# Shaping a minibinder for alkylmercury lyase

A cysteine sits in a loop of our target, alkylmercury lyase from Propionibacteriales, with both hydrophobic and polar residues nearby. What should a 72-residue helical minibinder offer such a surface?

Target sequence: MTIEVLHVPDCPNLIPMLDRLREVTDIPATTREVTTDAEAAARGMTGSPTLLINGVDPFALGTSGECSIACRLYRDENNQIVPAPSADQLRAALTRTTDPDESERL

Starting binder: MSLIAQVYEILEEAQQRKTGSRRRIIQELLEYLEQNKDSDDPEIIRFAISSVWSPLSSEDRERLKKIARKLP

The two are predicted to dock like this:
């Protein structure tokens, strides 16, 4: 399993994302700095930060699908705008991706 | 007018000059400010300004800096 976080330089929401990932998994997340819209499209960054688990964005339904270097916000379980997914959302995403009952459809 | 409302107005005006993902992030930040309109927490404003900083013009950035200086 791979966990990668795509981000722009000085992204204010990178640290909240990484902190919540560390709360829910011992798997180290790699970070990749993306500086252009062309690179965002090549890597699948739909705004900074974008989380990829095995190359798949588990929160893609919450986006326009447009790859860009713009800032990205997330929605919690109550549909409220938040700077990063909650720990529970990340746990669910990691379980879905590592457990064969749902993960192959991502 | 509260500081959150002042930031909201600046972002609402700026949104009309943006398209694509830059407009979308401003729309999301407007929603965030509305969610928190009754809060006194200065971190709400600091977060919104930081998140929107990149797509803003120099003029809009200066308006937001003036508001940020009023925060503790």

All structures and binding effects described here are computed predictions, not laboratory measurements. Each design makes replacements in the best binder so far, called the reference.

## The binder's second and third helices

Would p.Gln35Ala in helix 2, with p.Val52Ser in helix 3, make a stronger or a weaker candidate for binding?

Prediction: Neither; it seems equivalent. Both side chains shrink, but neither this design nor the start can be placed reliably on the target, so there are no contacts to compare. The start remains the reference.

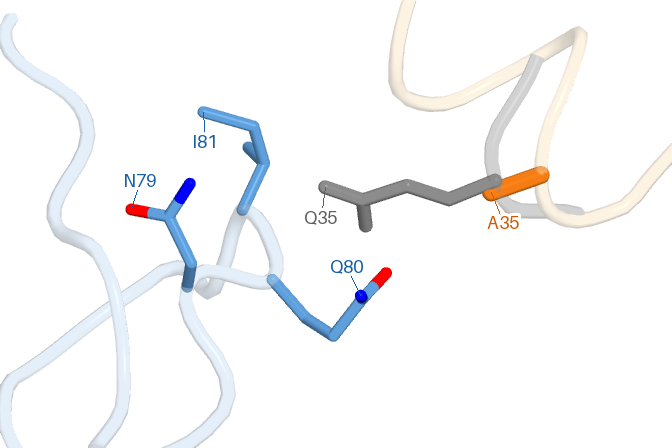
Replacement p.Gln35Ala, with the old side chain gray, the new one orange, and target Asn79, Gln80 and Ile81 blue. These views use one predicted model apiece and draw its polar contacts as dashes; the text goes by what most predictions agree on, which may be fewer bonds.

Is the design with p.Glu31Arg and p.Gln35Lys a poorer binder than the reference?

Prediction: Yes, a poorer binder. Helix 2 trades an acid and a neutral amide for positive charges. The binding position stays uncertain, and neither replacement can be blamed alone.

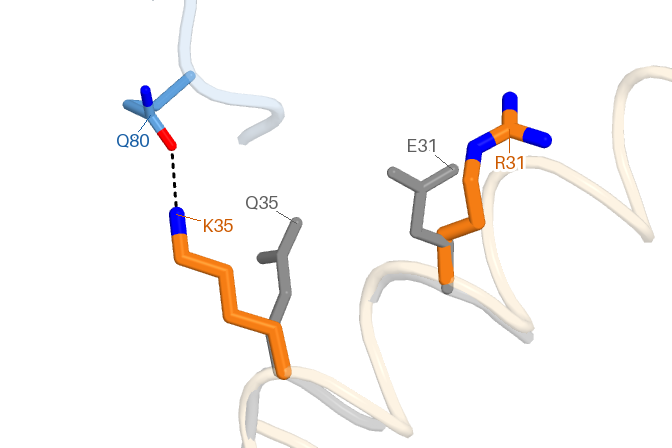
Replacements p.Glu31Arg and p.Gln35Lys with target Gln80, the old binder overlaid on the new pose.

Does pairing p.Gln35Val with p.Phe47Lys raise binding?

Prediction: It doesn't; it lowers it. Helix 2 gains a small hydrophobic group, while helix 3 swaps an aromatic ring for a flexible, charged chain. No dependable contacts explain the decline.

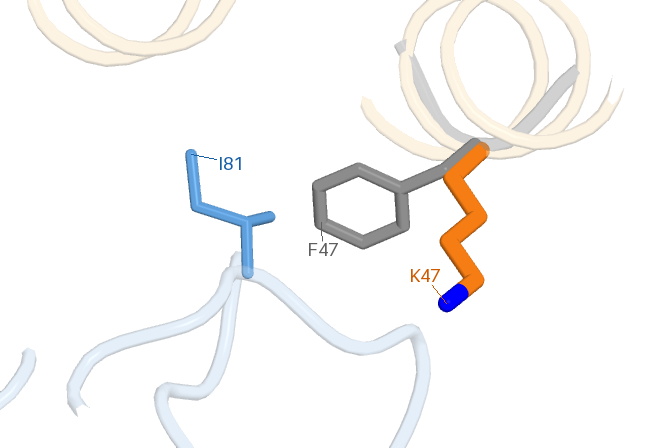
Replacement p.Phe47Lys with target Ile81, the old binder overlaid on the new pose.

Would one anticipate weaker binding from p.Ser54Tyr?

Prediction: No, comparable binding is anticipated. A much larger side chain on helix 3 leaves the binder's placement unresolved, and it is not kept.

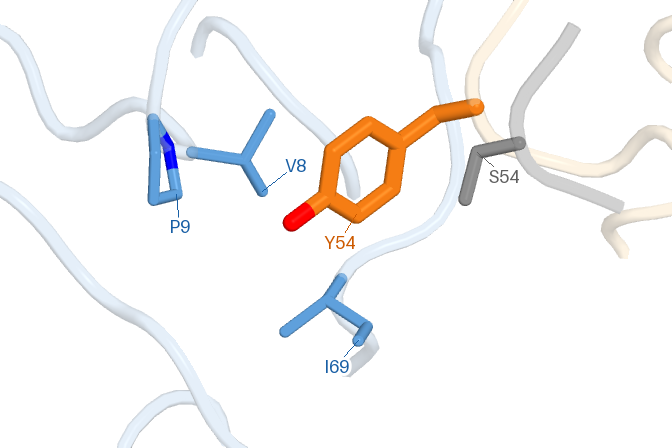
Replacement p.Ser54Tyr with target Val8, Pro9 and Ile69.

Would p.Glu31Phe make a stronger or a weaker candidate?

Prediction: Weaker, it seems. Since this replacement comes alone, it suggests that position 31 prefers an acid to a hydrophobic ring, though no trustworthy geometry shows why.

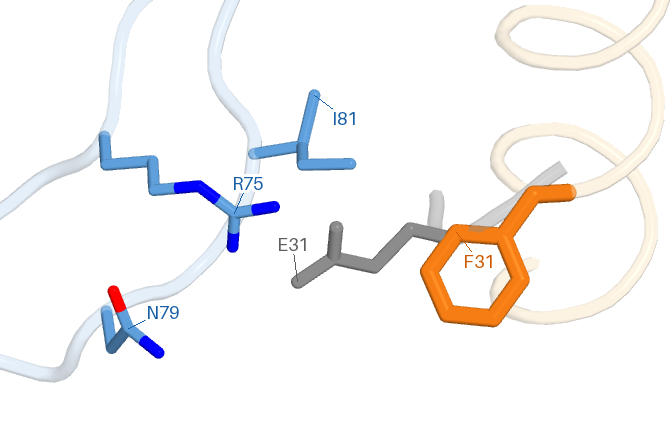
Replacement p.Glu31Phe with target Arg75, Asn79 and Ile81.

Do p.Arg22Lys and p.Glu31Trp, both in helix 2, give a poorer binder?

Prediction: Yes, a poorer one. Position 22 keeps its charge while position 31 again turns aromatic. This echoes the phenylalanine result, but the replacements act together and the placement remains unclear.

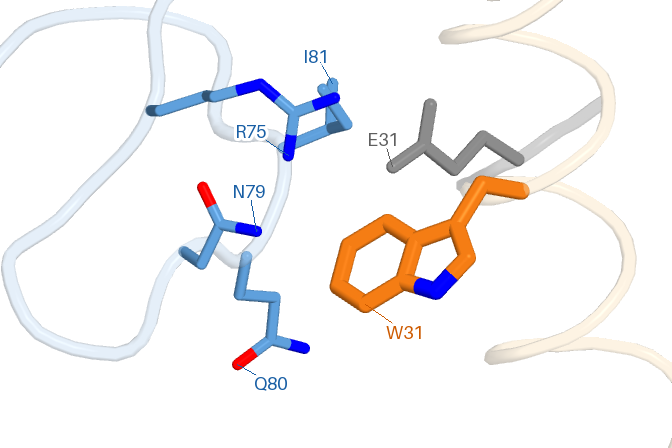
Replacement p.Glu31Trp with target Arg75, Asn79, Gln80 and Ile81.

Does combining p.Tyr32Phe with p.Gln35Arg raise binding?

Prediction: It doesn't; binding falls. Helix 2 loses a hydroxyl and gains a positive charge, with no settled interface to reveal which matters.

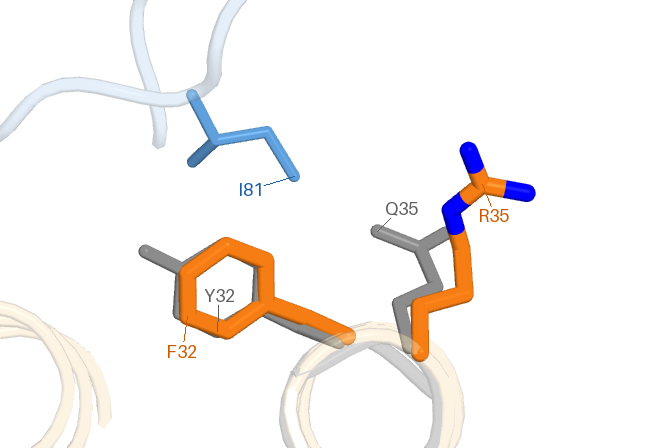
Replacements p.Tyr32Phe and p.Gln35Arg with target Ile81, the old binder overlaid on the new pose.

Would one expect the p.Ser50Pro design to bind less well than the reference?

Prediction: Yes, weaker binding is expected. Contacts are uncertain before and after. Proline lacks the backbone hydrogen that helps hold a helix together, so it may disturb helix 3.

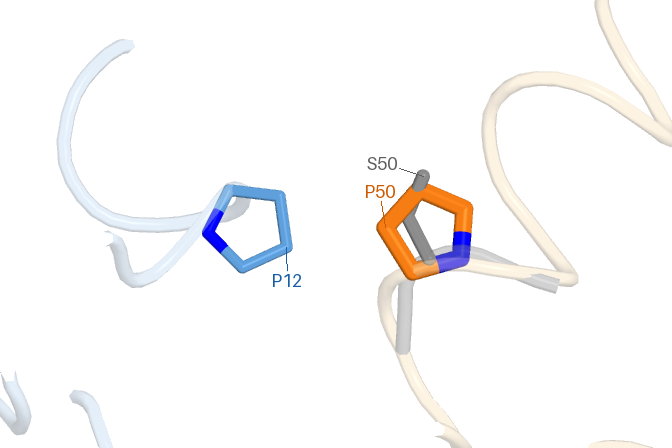
Replacement p.Ser50Pro with target Pro12.

Would p.Ser51Asn, one step along helix 3, make a stronger or a weaker candidate?

Prediction: Stronger, it seems. The previously unplaced binder now takes a defined position, where its Asn51 hydrogen-bonds to target Asn13 and rests against the loop cysteine, target Cys71. An amide reaches farther than serine's hydroxyl and can both donate and accept hydrogen bonds, which plausibly suits an asparagine partner. This design becomes the reference.

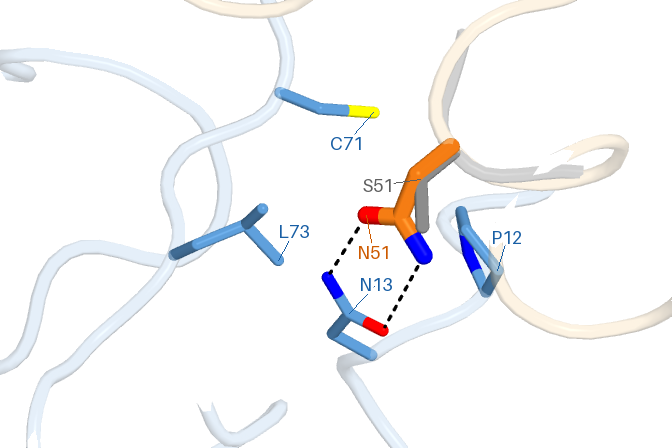
Replacement p.Ser51Asn with target Pro12, Asn13, Cys71 and Leu73.

## Around target Cys71 and Leu73

Is the design with p.Arg22His and p.Glu28Leu in helix 2 a poorer binder?

Prediction: No, it is a better binder. Binder Glu28 only grazes target Leu73 and Ile81, whereas Leu28 settles against Leu73; a hydrocarbon probably suits this greasy patch better than a charge. Binder Arg22 brushes target Asp37 and Ile69, while His22 has no lasting partner.

Elsewhere, binder Arg24 gains a salt bridge to target Glu66, which loses its hydrogen bond to the backbone of binder Ser21. Binder Gln35 now meets target Gln80 and hydrogen-bonds to the backbone of target Asn79. The credit cannot be divided, and both replacements carry forward.

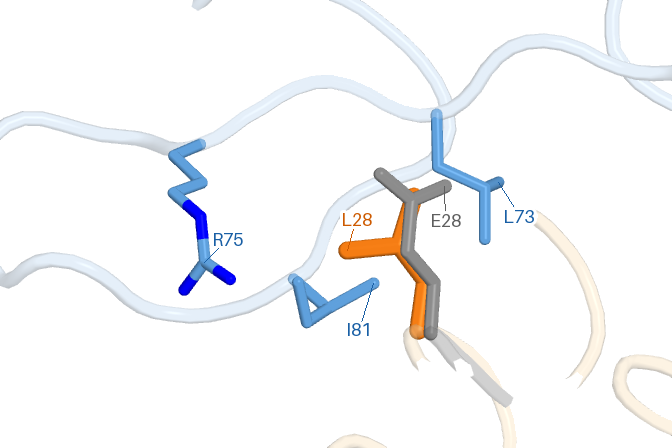
Replacement p.Glu28Leu with target Leu73, Arg75 and Ile81.

Does p.Glu12Ala in helix 1, together with p.Ile25Val in helix 2, raise binding?

Prediction: It does. Position 12 has no persistent target contact in either form, and Val25 lies against target Cys71 and Leu73 just as isoleucine does. Binder His22 gains contact with target Ala70, while binder Gln35 loses its bond to target Asn79. The smaller valine might let the helix seat differently, but its effect is not isolated. Both replacements join the reference.

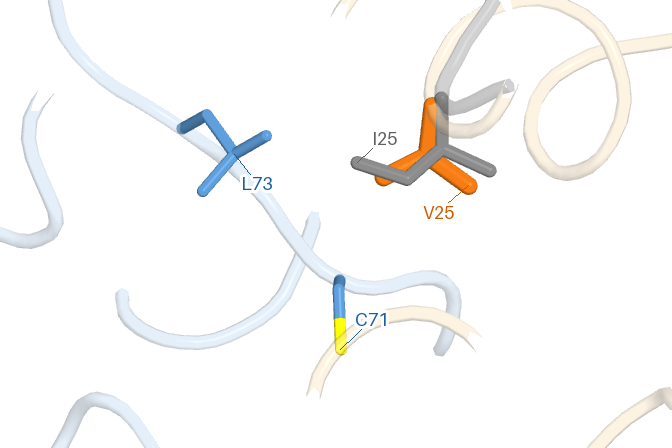
Replacement p.Ile25Val with target Cys71 and Leu73.

Would one anticipate weaker binding from p.Glu31Arg with p.Asn51Thr?

Prediction: Yes, far weaker binding is anticipated. In the reference, binder Glu31 forms a salt bridge with target Arg75 and leans on target Ile81, while binder Asn51 engages target Asn13 and Cys71. The new design has no reliable placement at all. Arginine may repel Arg75, and threonine may fall short of Asn13; either or both could be responsible. Neither is kept.

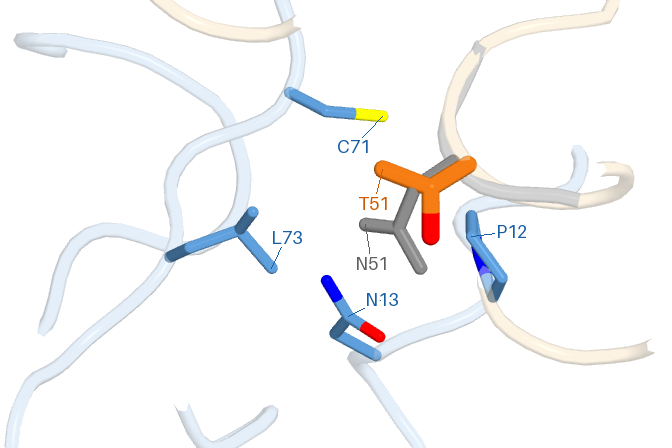
Replacement p.Asn51Thr with target Pro12, Asn13, Cys71 and Leu73, the variant overlaid on the earlier design's pose.

## Along helices 1 and 3

Would p.Ala5Asp in helix 1 make a stronger or a weaker candidate?

Prediction: Neither; it seems equivalent. Neither side chain holds a contact with the target. Binder Gln35 regains its hydrogen bond to the backbone of target Asn79, so an added bond need not mean a better design. The reference stands.

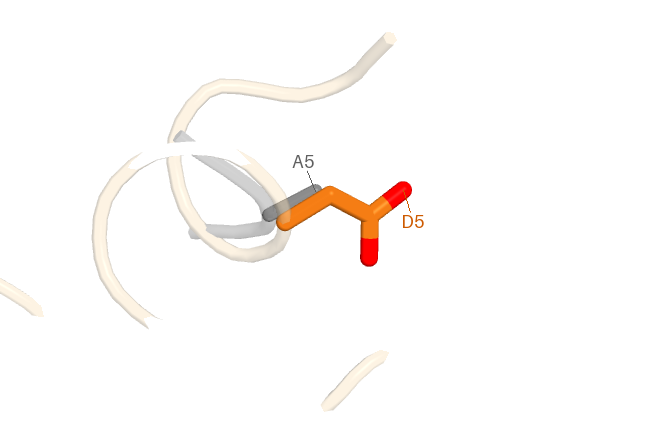
Replacement p.Ala5Asp, with no target residue near enough to draw.

Is the p.Pro55Ser design a poorer binder than the reference?

Prediction: No, it is a better binder. The contacts do not explain this: neither residue steadily touches the target, and binder Ser21 loses a hydrogen bond to target Ser68. Removing proline may ease the backbone of helix 3. Ser55 carries forward.

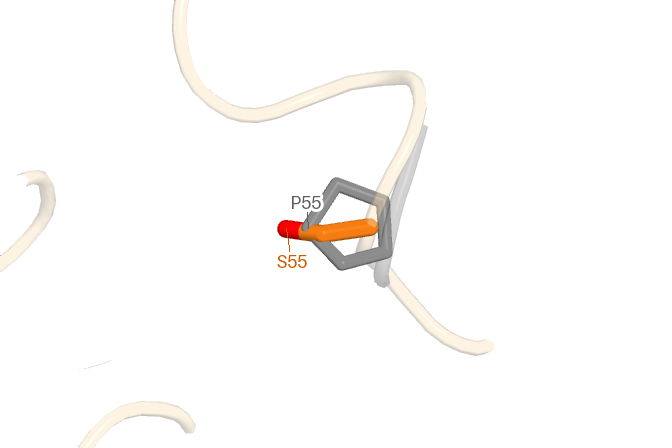
Replacement p.Pro55Ser, with no target residue close enough to show.

## From target Glu66 to Pro83

Does p.Ser21Gly with p.Gln35Tyr, toward opposite ends of helix 2, raise binding?

Prediction: It does. Binder Gln35 only skims target Gln80, whereas Tyr35 lies against it, perhaps helped by its broad ring. Binder Ser21 hydrogen-bonds to target Glu66 through backbone and side chain, while Gly21 merely brushes target Glu66, Ser68 and Ala70. Binder Ser50 also loses contact with target Pro12. The new packing may outweigh these losses, or glycine's flexibility may help. Both replacements are kept.

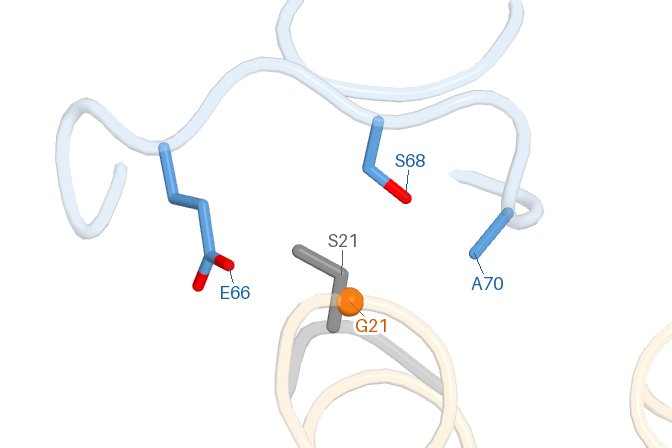
Replacement p.Ser21Gly with target Glu66, Ser68 and Ala70.

Would one expect the design with p.Leu28Tyr and p.Phe47Val to bind less well?

Prediction: Yes, much weaker binding is expected. Binder Tyr28 retains leucine's contacts with target Leu73 and Ile81, but Val47 loses those that Phe47 makes with target Leu73 and Pro83. Binder Val25 also parts from target Leu73, and binder Tyr32 from target Ile81. Valine may leave a gap while the bulkier tyrosine displaces helix 2, though the effects cannot be separated. The reference is unchanged.

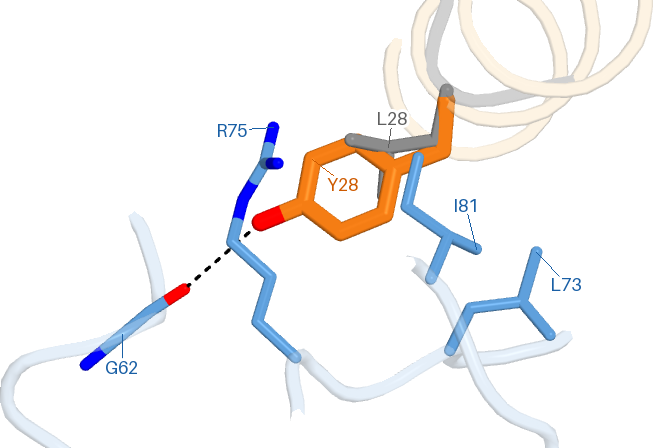
Replacement p.Leu28Tyr with target Gly62, Leu73, Arg75 and Ile81.

## The whole interface

The best design carries p.Glu12Ala, p.Ser21Gly, p.Arg22His, p.Ile25Val, p.Glu28Leu, p.Gln35Tyr, p.Ser51Asn and p.Pro55Ser. It is predicted to bind far better than the start, with a confidently modelled interface.

Final binder: MSLIAQVYEILAEAQQRKTGGHRRVIQLLLEYLEYNKDSDDPEIIRFAISNVWSSLSSEDRERLKKIARKLP

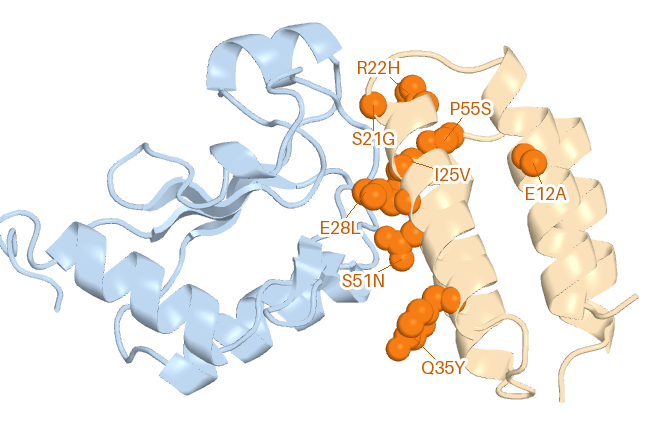
The final complex, with the target pale blue, the binder pale orange, and side chains that differ from the start as orange spheres.

The predictions favor a binder that covers target Leu73 and Ile81 with hydrophobic side chains. Aliphatic Val25, Leu28 and Leu29 and aromatic Phe47 of the binder gather around Leu73, with Val25 also reaching target Cys71 and Phe47 reaching target Pro83. Binder Leu28 and Tyr32 cover Ile81.

Around that patch, they favor matched polar partners: an amide at binder position 51 for target Asn13, and an acid at position 31 for target Arg75. At the edges, binder His22 meets target Ala70, binder Tyr35 meets target Gln80, and binder Arg24 hydrogen-bonds to the backbone of target Gly62.

The predictions argue against proline at binder positions 50 and 55 and phenylalanine at 31. On the less direct evidence of paired replacements, they also discourage tryptophan or arginine at 31, threonine at 51, tyrosine at 28, a positive charge at 35, and giving up the aromatic ring at 47.